Mutations in an antibody Fv directed at the copper chaperone PCu(A)C

The target was the copper chaperone PCu(A)C from Streptomyces bohaiensis.

Target sequence: MTVSDGRVYRPILDDRQMTALFFTVTNEATAGDELIAVDAGEVGETMFSDHVHLSEGSGRMEMIDSITFAPEQTLAMTAFTQNIMVHLKRPLELGEELDFTLVFRQAGEVRASAVVVRHGE

Starting Fv, with the heavy (HC) and light (LC) chains each numbered sequentially: VH: EVQLVESGGGLVQPGGSLRLSCAASGFIYEDNMMHWVRQAPGKGLEWVAGIIEDNGRTYYADSVKGRFTISADTSKNTAYLQMNSLRAEDTAVYYCARDYWFYALYFYYWGQGTLVTVSS VL: DIQMTQSPSSLSASVGDRVTITCRASQDVNYNLAWYQQKPGKAPKLLISWASVLLSGVPSRFSGSGSGTDFTLTISSLQPEDFATYYCQQGYSYPYTFGQGTKVEIK

This is the structural model for those sequences.
Amino acid sequence: MTVSDGRVYRPILDDRQMTALFFTVTNEATAGDELIAVDAGEVGETMFSDHVHLSEGSGRMEMIDSITFAPEQTLAMTAFTQNIMVHLKRPLELGEELDFTLVFRQAGEVRASAVVVRHGE
Amino acid sequence: EVQLVESGGGLVQPGGSLRLSCAASGFIYEDNMMHWVRQAPGKGLEWVAGIIEDNGRTYYADSVKGRFTISADTSKNTAYLQMNSLRAEDTAVYYCARDYWFYALYFYYWGQGTLVTVSS
Amino acid sequence: DIQMTQSPSSLSASVGDRVTITCRASQDVNYNLAWYQQKPGKAPKLLISWASVLLSGVPSRFSGSGSGTDFTLTISSLQPEDFATYYCQQGYSYPYTFGQGTKVEIK
Repeated sequence: MTVSDGRVYRPILDDRQMTALFFTVTNEATAGDELIAVDAGEVGETMFSDHVHLSEGSGRMEMIDSITFAPEQTLAMTAFTQNIMVHLKRPLELGEELDFTLVFRQAGEVRASAVVVRHGE
Repeated sequence: EVQLVESGGGLVQPGGSLRLSCAASGFIYEDNMMHWVRQAPGKGLEWVAGIIEDNGRTYYADSVKGRFTISADTSKNTAYLQMNSLRAEDTAVYYCARDYWFYALYFYYWGQGTLVTVSS
Repeated sequence: DIQMTQSPSSLSASVGDRVTITCRASQDVNYNLAWYQQKPGKAPKLLISWASVLLSGVPSRFSGSGSGTDFTLTISSLQPEDFATYYCQQGYSYPYTFGQGTKVEIK
């Protein structure tokens, strides 16, 4: 399991309640796996979401329990894919590097970092 | 600062066409949507359409599906609403709107609105 | 489509009154609910997102609560500048939909 390209948005309006955390995740195994938790430590509490696109131009934003990875699948997260929401406990500074622990059902704990970046400006 | 400026409103006959533009400045284009929201005179708000700028996916209110097309030109930071087969009930002030958040669920940034009148 | 029904459609109140506006969704929208204020001739202003998150710069007399299908906007002590029309809006499912509005007028 390879995790790279971590980024987290600094809220535009100094609203510290919710932001998104994105990684590029590759399941290198020949079996499926499942991201079941992300530990953000003092930064905040995490949950998963998905932007579901349906036929006929319909869709919705869902809260989901986990993110599933097929064998050899890569997911490059955006706001409109499965992603990680973070309910912040403190403000973020641009360029700050944050450490996270991703918990996979099969692969176990994987440490990864993300950089705080600007969204909108 | 984020600014949104609509243009292209005017008077048009039923069955006619009109193209609205929304010029945006002061934002990072990725991980967001541009929306159109309209308000008929003396009436409430109605969401009309939205486009995910990164991948071009579009969503429409049922009242405009098949008649209106939302598009975006990221090189110009501009969204468009092509309105065809216009009807009297399409008469409204048209706002472009954008979320302050990357999930694009709510409308924090609004333009000034542009009036579209559909009348014989 | 998810219908949003506001109550009341209008109300008259005095400065200093506690005002409560309700919004009911026809389907579960989780916390994906916003409240807007609109004054005549102006674009709407976002007050509250995620049912209860007060936007920066919005006075603390405004608050929101609820989840699922039943939501409430409360103004704890009405001020002269609060006379306006208020809308709820669900951001859960396309098409996004607004309530019909609640006009708050001076008594």

Every structure and binding outcome reported here came from computation rather than experiment.

1. The first trial combined HC W101H, HC A104G and LC N30Y, which together improved predicted affinity over the starting design. In CDR-H3, Trp101 had rested on target Met18 and Thr19, and Ala104 on target Phe80; their smaller replacements only grazed these residues. In CDR-L1, Tyr30 reached target Met63, whereas asparagine had made no lasting contact. HC Tyr29 also met target Ile12, while HC Asp31 lost a backbone hydrogen bond to target His119. Aromatic packing against methionine may have helped, but no mutation was tested alone. This variant became the working design.

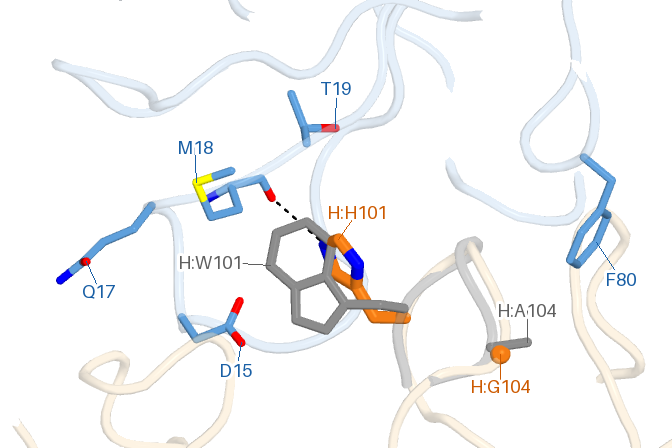
HC W101H and A104G near target Met18, Thr19 and Phe80, with old side chains gray, new ones orange and target residues blue. Throughout, dashed lines are the polar contacts of just the one model drawn; the description keeps to bonds found in a majority of the models.

2. For the variant carrying HC Y100N, LC S49E and LC S56R, binding probably deteriorated. Tyr100 in CDR-H3 had packed against target Leu13 and hydrogen-bonded to target Asp15; asparagine instead lay against target Ile12, which HC Tyr29 no longer touched. LC framework position 49 made no sustained contact with either side chain, and Arg56 in CDR-L2 merely brushed target Leu13 to Asp15. Loss of the ring was a plausible but unisolated cause, and all three mutations were discarded.

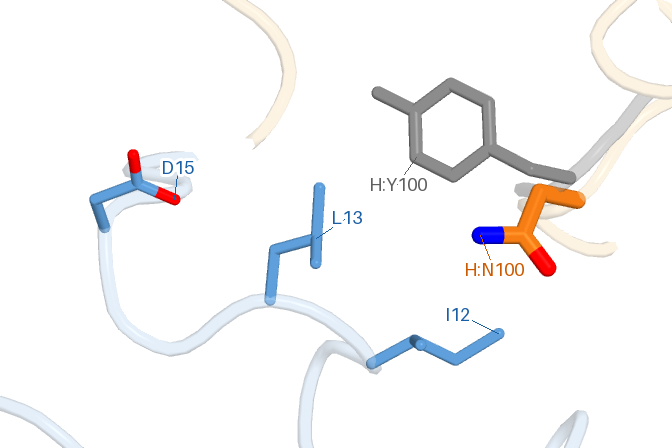
HC Y100N with target Ile12, Leu13 and Asp15.

3. There was reason to expect that HC Y103L made binding weaker. This CDR-H3 tyrosine had contacted target Ala20, Met61, Ala79, Asn83 and Met85, and hydrogen-bonded to Asn83. Leucine retained only Met61 and Ala79, suggesting that hydrophobicity could not replace the reach and polar tip of tyrosine. Tyr103 was kept.

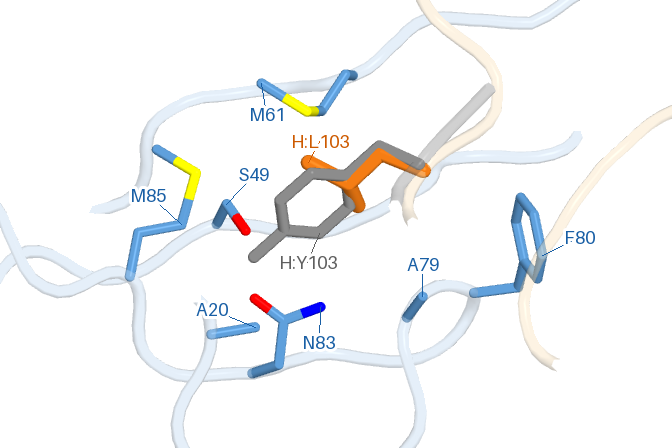
HC Y103L among target Ala20, Met61, Ala79, Asn83 and Met85.

4. What HC Y29F, HC D31N and LC V53I did to predicted binding, relative to the working design, was essentially nothing. In CDR-H1, Phe29 preserved the packing on target Ile12 and His119. Asn31 stayed against target Ala79, exchanging a hydrogen bond to target Tyr9 for one to the Ala79 backbone and adding contact with target Phe22. In CDR-L2, Ile53 kept target Gln17 but traded Asp15 for Met18. Although HC Glu30 gained a salt bridge to target Arg7, the exchanges apparently balanced, and none was adopted.

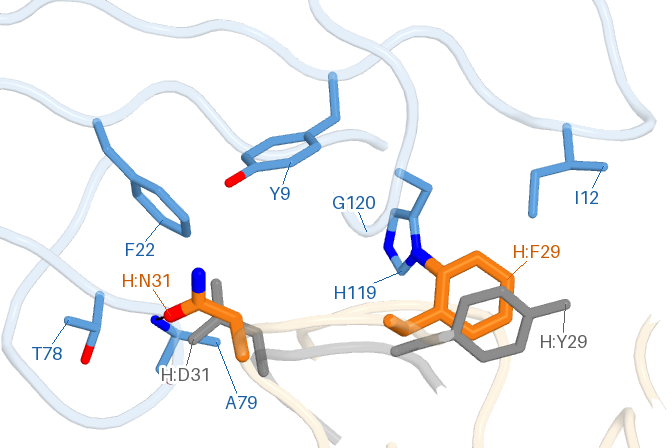
HC D31N and Y29F with target Tyr9, Ile12, Phe22, Ala79 and His119.

5. Predicted affinity after HC F102L was reduced. Both side chains at this CDR-H3 position lay against target Tyr9, Thr19, Ala20 and His119, so the contacts did not explain the decline. A flat ring may simply have fitted better beside the target's aromatic residues. Phe102 remained in place.

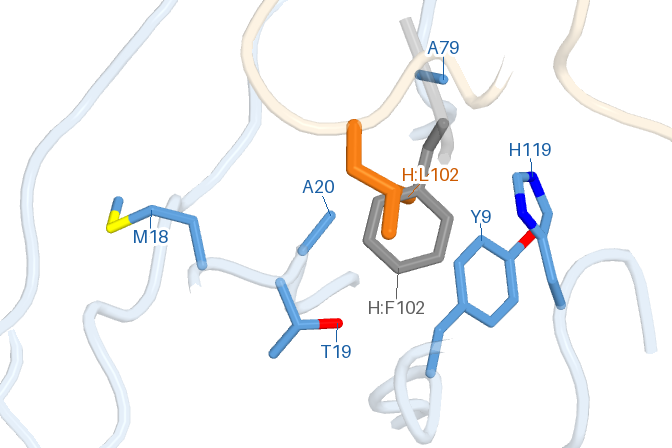
HC F102L beside target Tyr9, Thr19, Ala20 and His119.

6. With LC N32L, the binder was expected to bind more tightly. The CDR-L1 asparagine had scarcely reached target Met61, whereas leucine packed against it. A nonpolar side chain probably suited the methionine better than an amide, which is costly to remove from water without a hydrogen-bonding partner. Leu32 entered the working design.

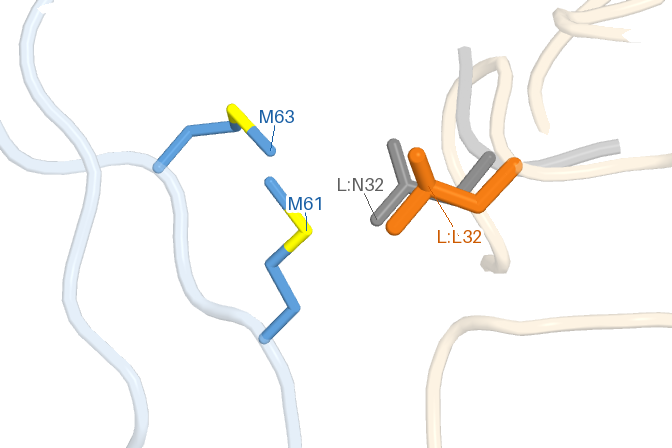
LC N32L with target Met61 and Met63.

7. The mutation HC Y103Q weakened predicted affinity. Like leucine before it, glutamine kept target Met61 and Ala79 but lost Ala20, Met85 and Asn83, including the hydrogen bond. Neighbouring HC Phe102 also lost contact with target His119. Since a polar and a nonpolar replacement gave up the same contacts, the site appeared to favor the full shape of tyrosine, which was again retained.

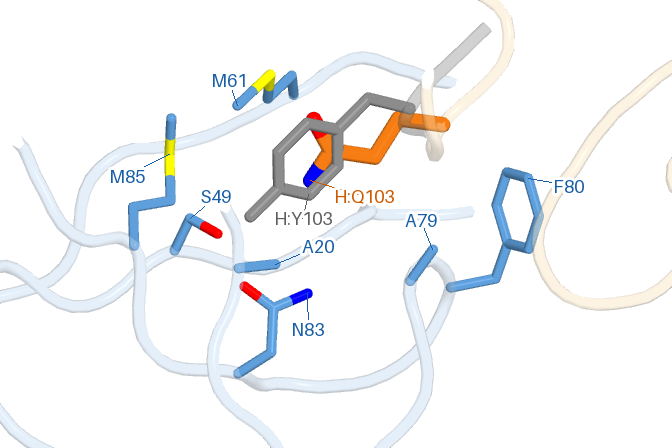
HC Y103Q among target Ala20, Met61, Ala79, Asn83 and Met85.

8. For the LC Y94R variant, binding probably deteriorated sharply. Tyr94 in CDR-L3 had packed on target His51 and Gly59, hydrogen-bonding to the former and pairing backbone to backbone with the latter. The arginine variant could not be placed reliably on the target, so its contacts were unknown. A flexible, charged side chain may have been a poor substitute for a ring against this histidine and glycine. The mutation was dropped.

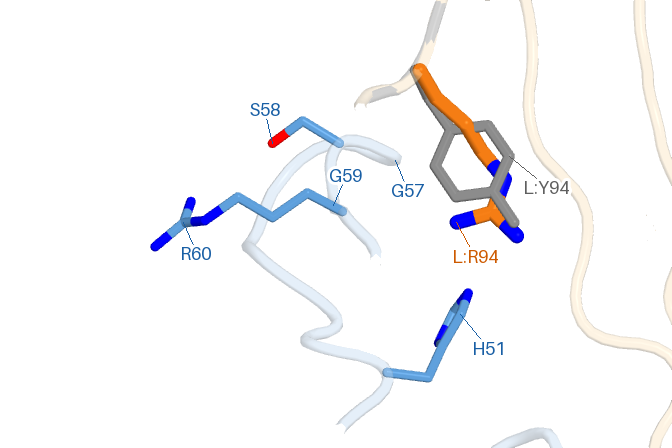
LC Y94R, laid onto the earlier design's pose, near target His51, Gly59 and Arg60.

9. There was reason to expect that HC Y59F made binding much weaker. Without its hydroxyl, this CDR-H2 residue still lay against target His51, Gly57 and Ser58, but lost both the hydrogen bond and the packing with target His53. Further away, HC Glu30 and Asp31 lost hydrogen bonds to target His119 and Ala79, and Asp31 its packing on target Tyr9. New contacts from HC Phe102 to target Phe22 and from LC Leu55 to target Leu13 evidently did not compensate. The hydroxyl may therefore have helped to position the whole Fv, and Tyr59 was kept.

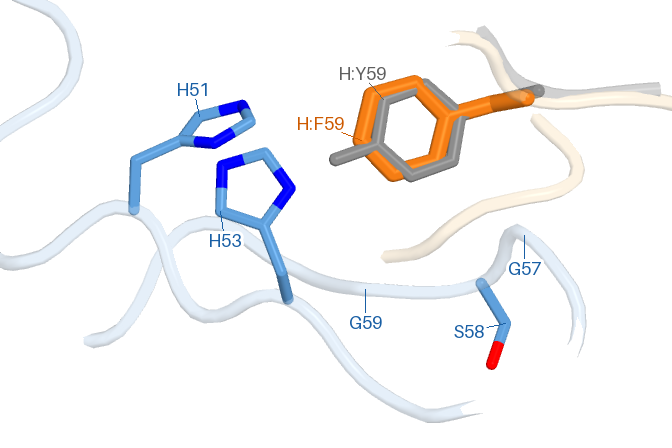
HC Y59F with target His51, His53, Gly57 and Ser58.

10. The effect of LC L54Y on predicted binding was negligible. Leucine at this CDR-L2 position had made no persistent contact, and tyrosine only skimmed target Asp14. LC Tyr31 and Val53 gained packing on target Met18 and Asp14, respectively, without evident benefit. Position 54 seemed too peripheral to matter, and the working design was unchanged.

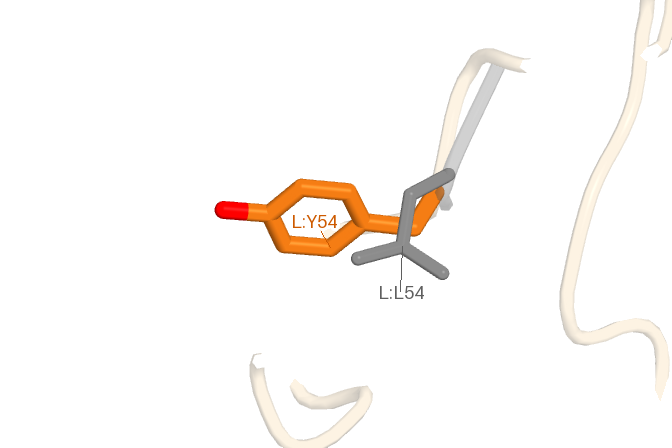
LC L54Y, with no target residue close enough to be drawn.

11. Predicted affinity after HC I52G was greatly reduced. Ile52 in CDR-H2 had packed against target Phe80, and the glycine variant yielded no dependable binding geometry. Removing the side chain probably took away hydrophobic support for the target's ring and may also have loosened the CDR. Isoleucine was retained.

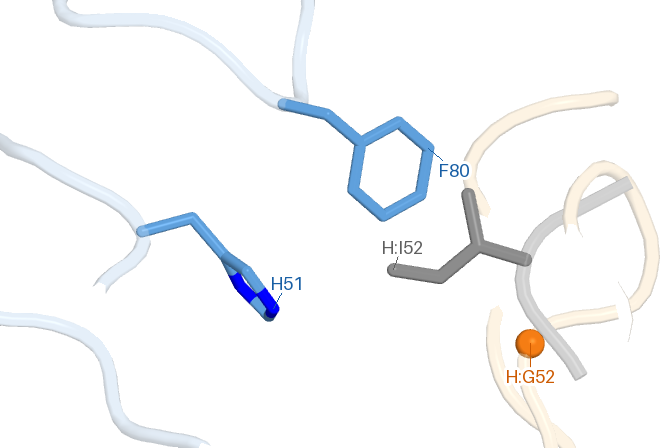
HC I52G with target His51 and Phe80.

12. With HC I52L, LC W50M and LC Y92K, the binder was expected to bind far less tightly. The mutations altered three patches at once: HC Ile52 on target Phe80, Trp50 of CDR-L2 on target Met18 and Met85, and Tyr92 of CDR-L3 on target Arg60 and Met61. The modelled placement was too uncertain to assign new contacts. Altered branching, lost aromatic surface or added charge could each have contributed, and none of the mutations was carried forward.

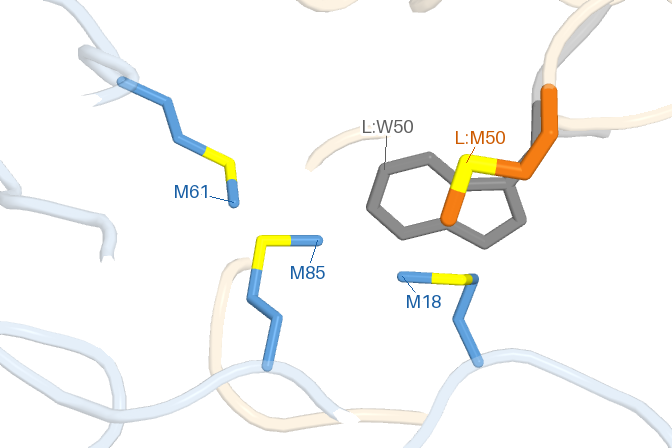
LC W50M, laid onto the earlier design's pose, near target Met18, Met61 and Met85.

13. The mutation LC Y92R improved predicted affinity. Arginine gave up the tyrosine's packing on target Arg60 and Met61 but preserved the backbone pairing with Met61, added another hydrogen bond to that backbone and formed a salt bridge with target Glu62. LC Tyr30 gained hydrogen bonds to target Glu62 and the Met63 backbone, and HC framework Lys65 gained one to the target Glu56 backbone. These gains apparently outweighed the nearby like charge of target Arg60 and a lost hydrogen bond from LC Ser93 to target Gly59. They also cautioned against blaming positive charge at position 92 for the previous result. Arg92 joined the working design.

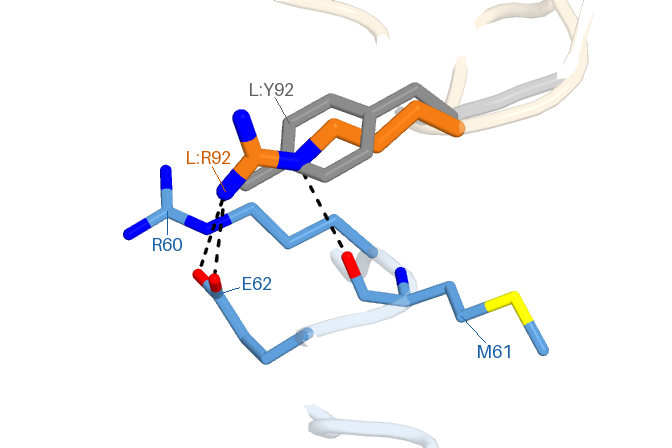
LC Y92R with target Arg60, Met61 and Glu62.

14. For the variant combining HC R57Y, T58H and Y100F, binding probably declined. In CDR-H2, position 57 still packed on target His53 and position 58 remained marginal to target Gly57, while Phe100 in CDR-H3 kept target Leu13. HC Asp31 even regained its backbone hydrogen bond to target His119. The contacts thus offered no explanation, and the set was discarded.

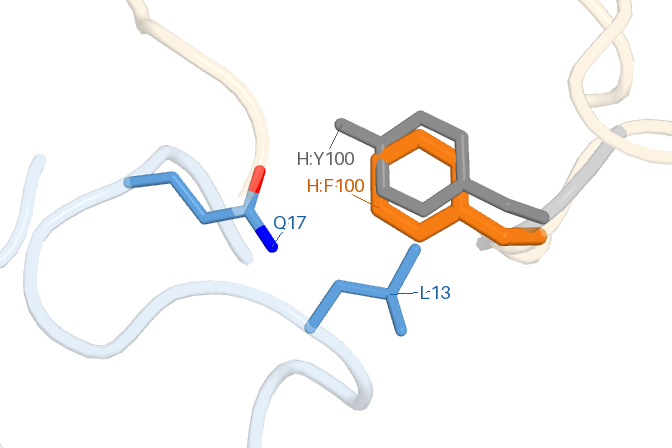
HC Y100F with target Leu13 and Gln17.

15. There was reason to expect that HC Y29S, HC N32W and LC V53N together made binding weaker. Each position had previously made little or no contact. In CDR-H1, Ser29 now hydrogen-bonded to target His119 and Trp32 packed on His119 and Gly120, while Asn53 in CDR-L2 hydrogen-bonded to target Gln17. However, HC Asp31 lost its packing on target Tyr9 and its hydrogen bond to the Ala79 backbone, and HC Met33 lost target Phe80. New contacts at the rim may have displaced more valuable ones, and the mutations were not adopted.

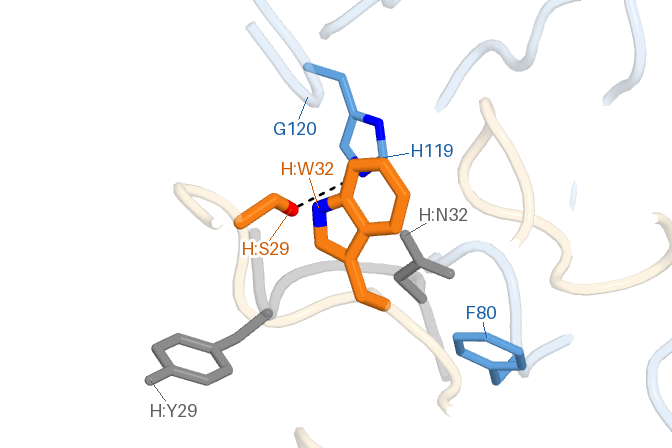
HC N32W and Y29S with target Phe80, His119 and Gly120.

The best design overall was that of trial 13, carrying HC W101H and A104G with LC N30Y, N32L and Y92R. It was predicted to bind far better than the starting Fv, with a confidently modelled interface.

Final sequence: VH: EVQLVESGGGLVQPGGSLRLSCAASGFIYEDNMMHWVRQAPGKGLEWVAGIIEDNGRTYYADSVKGRFTISADTSKNTAYLQMNSLRAEDTAVYYCARDYHFYGLYFYYWGQGTLVTVSS VL: DIQMTQSPSSLSASVGDRVTITCRASQDVYYLLAWYQQKPGKAPKLLISWASVLLSGVPSRFSGSGSGTDFTLTISSLQPEDFATYYCQQGRSYPYTFGQGTKVEIK

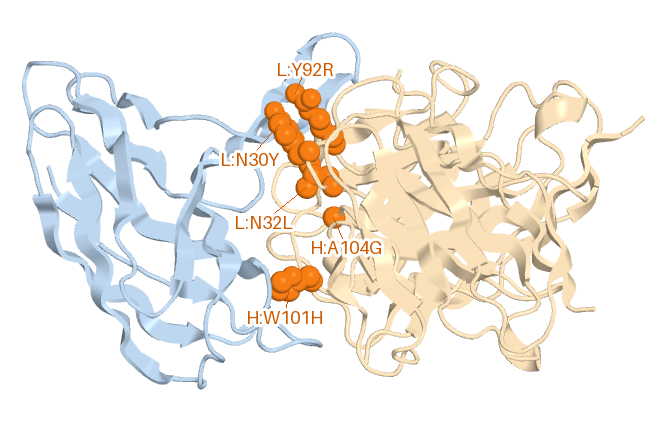
The final complex, with the target pale blue, the binder pale orange and side chains that differ from the start as orange spheres.

Taken together, the predictions favored tyrosine at HC 59 and LC 94, where ring and hydroxyl suited target His53 and His51, and at HC 103, which spanned target Met61, Asn83 and Met85. They also favored phenylalanine at HC 102 beside target Tyr9 and a hydrophobic side chain, here isoleucine, at HC 52 against target Phe80. Improvements centred on the target's Met61 to Met63 segment, which preferred nonpolar leucine at LC 32 and arginine at LC 92 to pair with Glu62. LC Tyr30, LC Trp50 and HC Tyr100 also contributed contacts, although they were never varied alone. The predictions argued against shrinking the central side chains, removing the HC Tyr59 hydroxyl, placing arginine at LC 94, or adding rim contacts at the expense of those with target Tyr9, Ala79 and Phe80.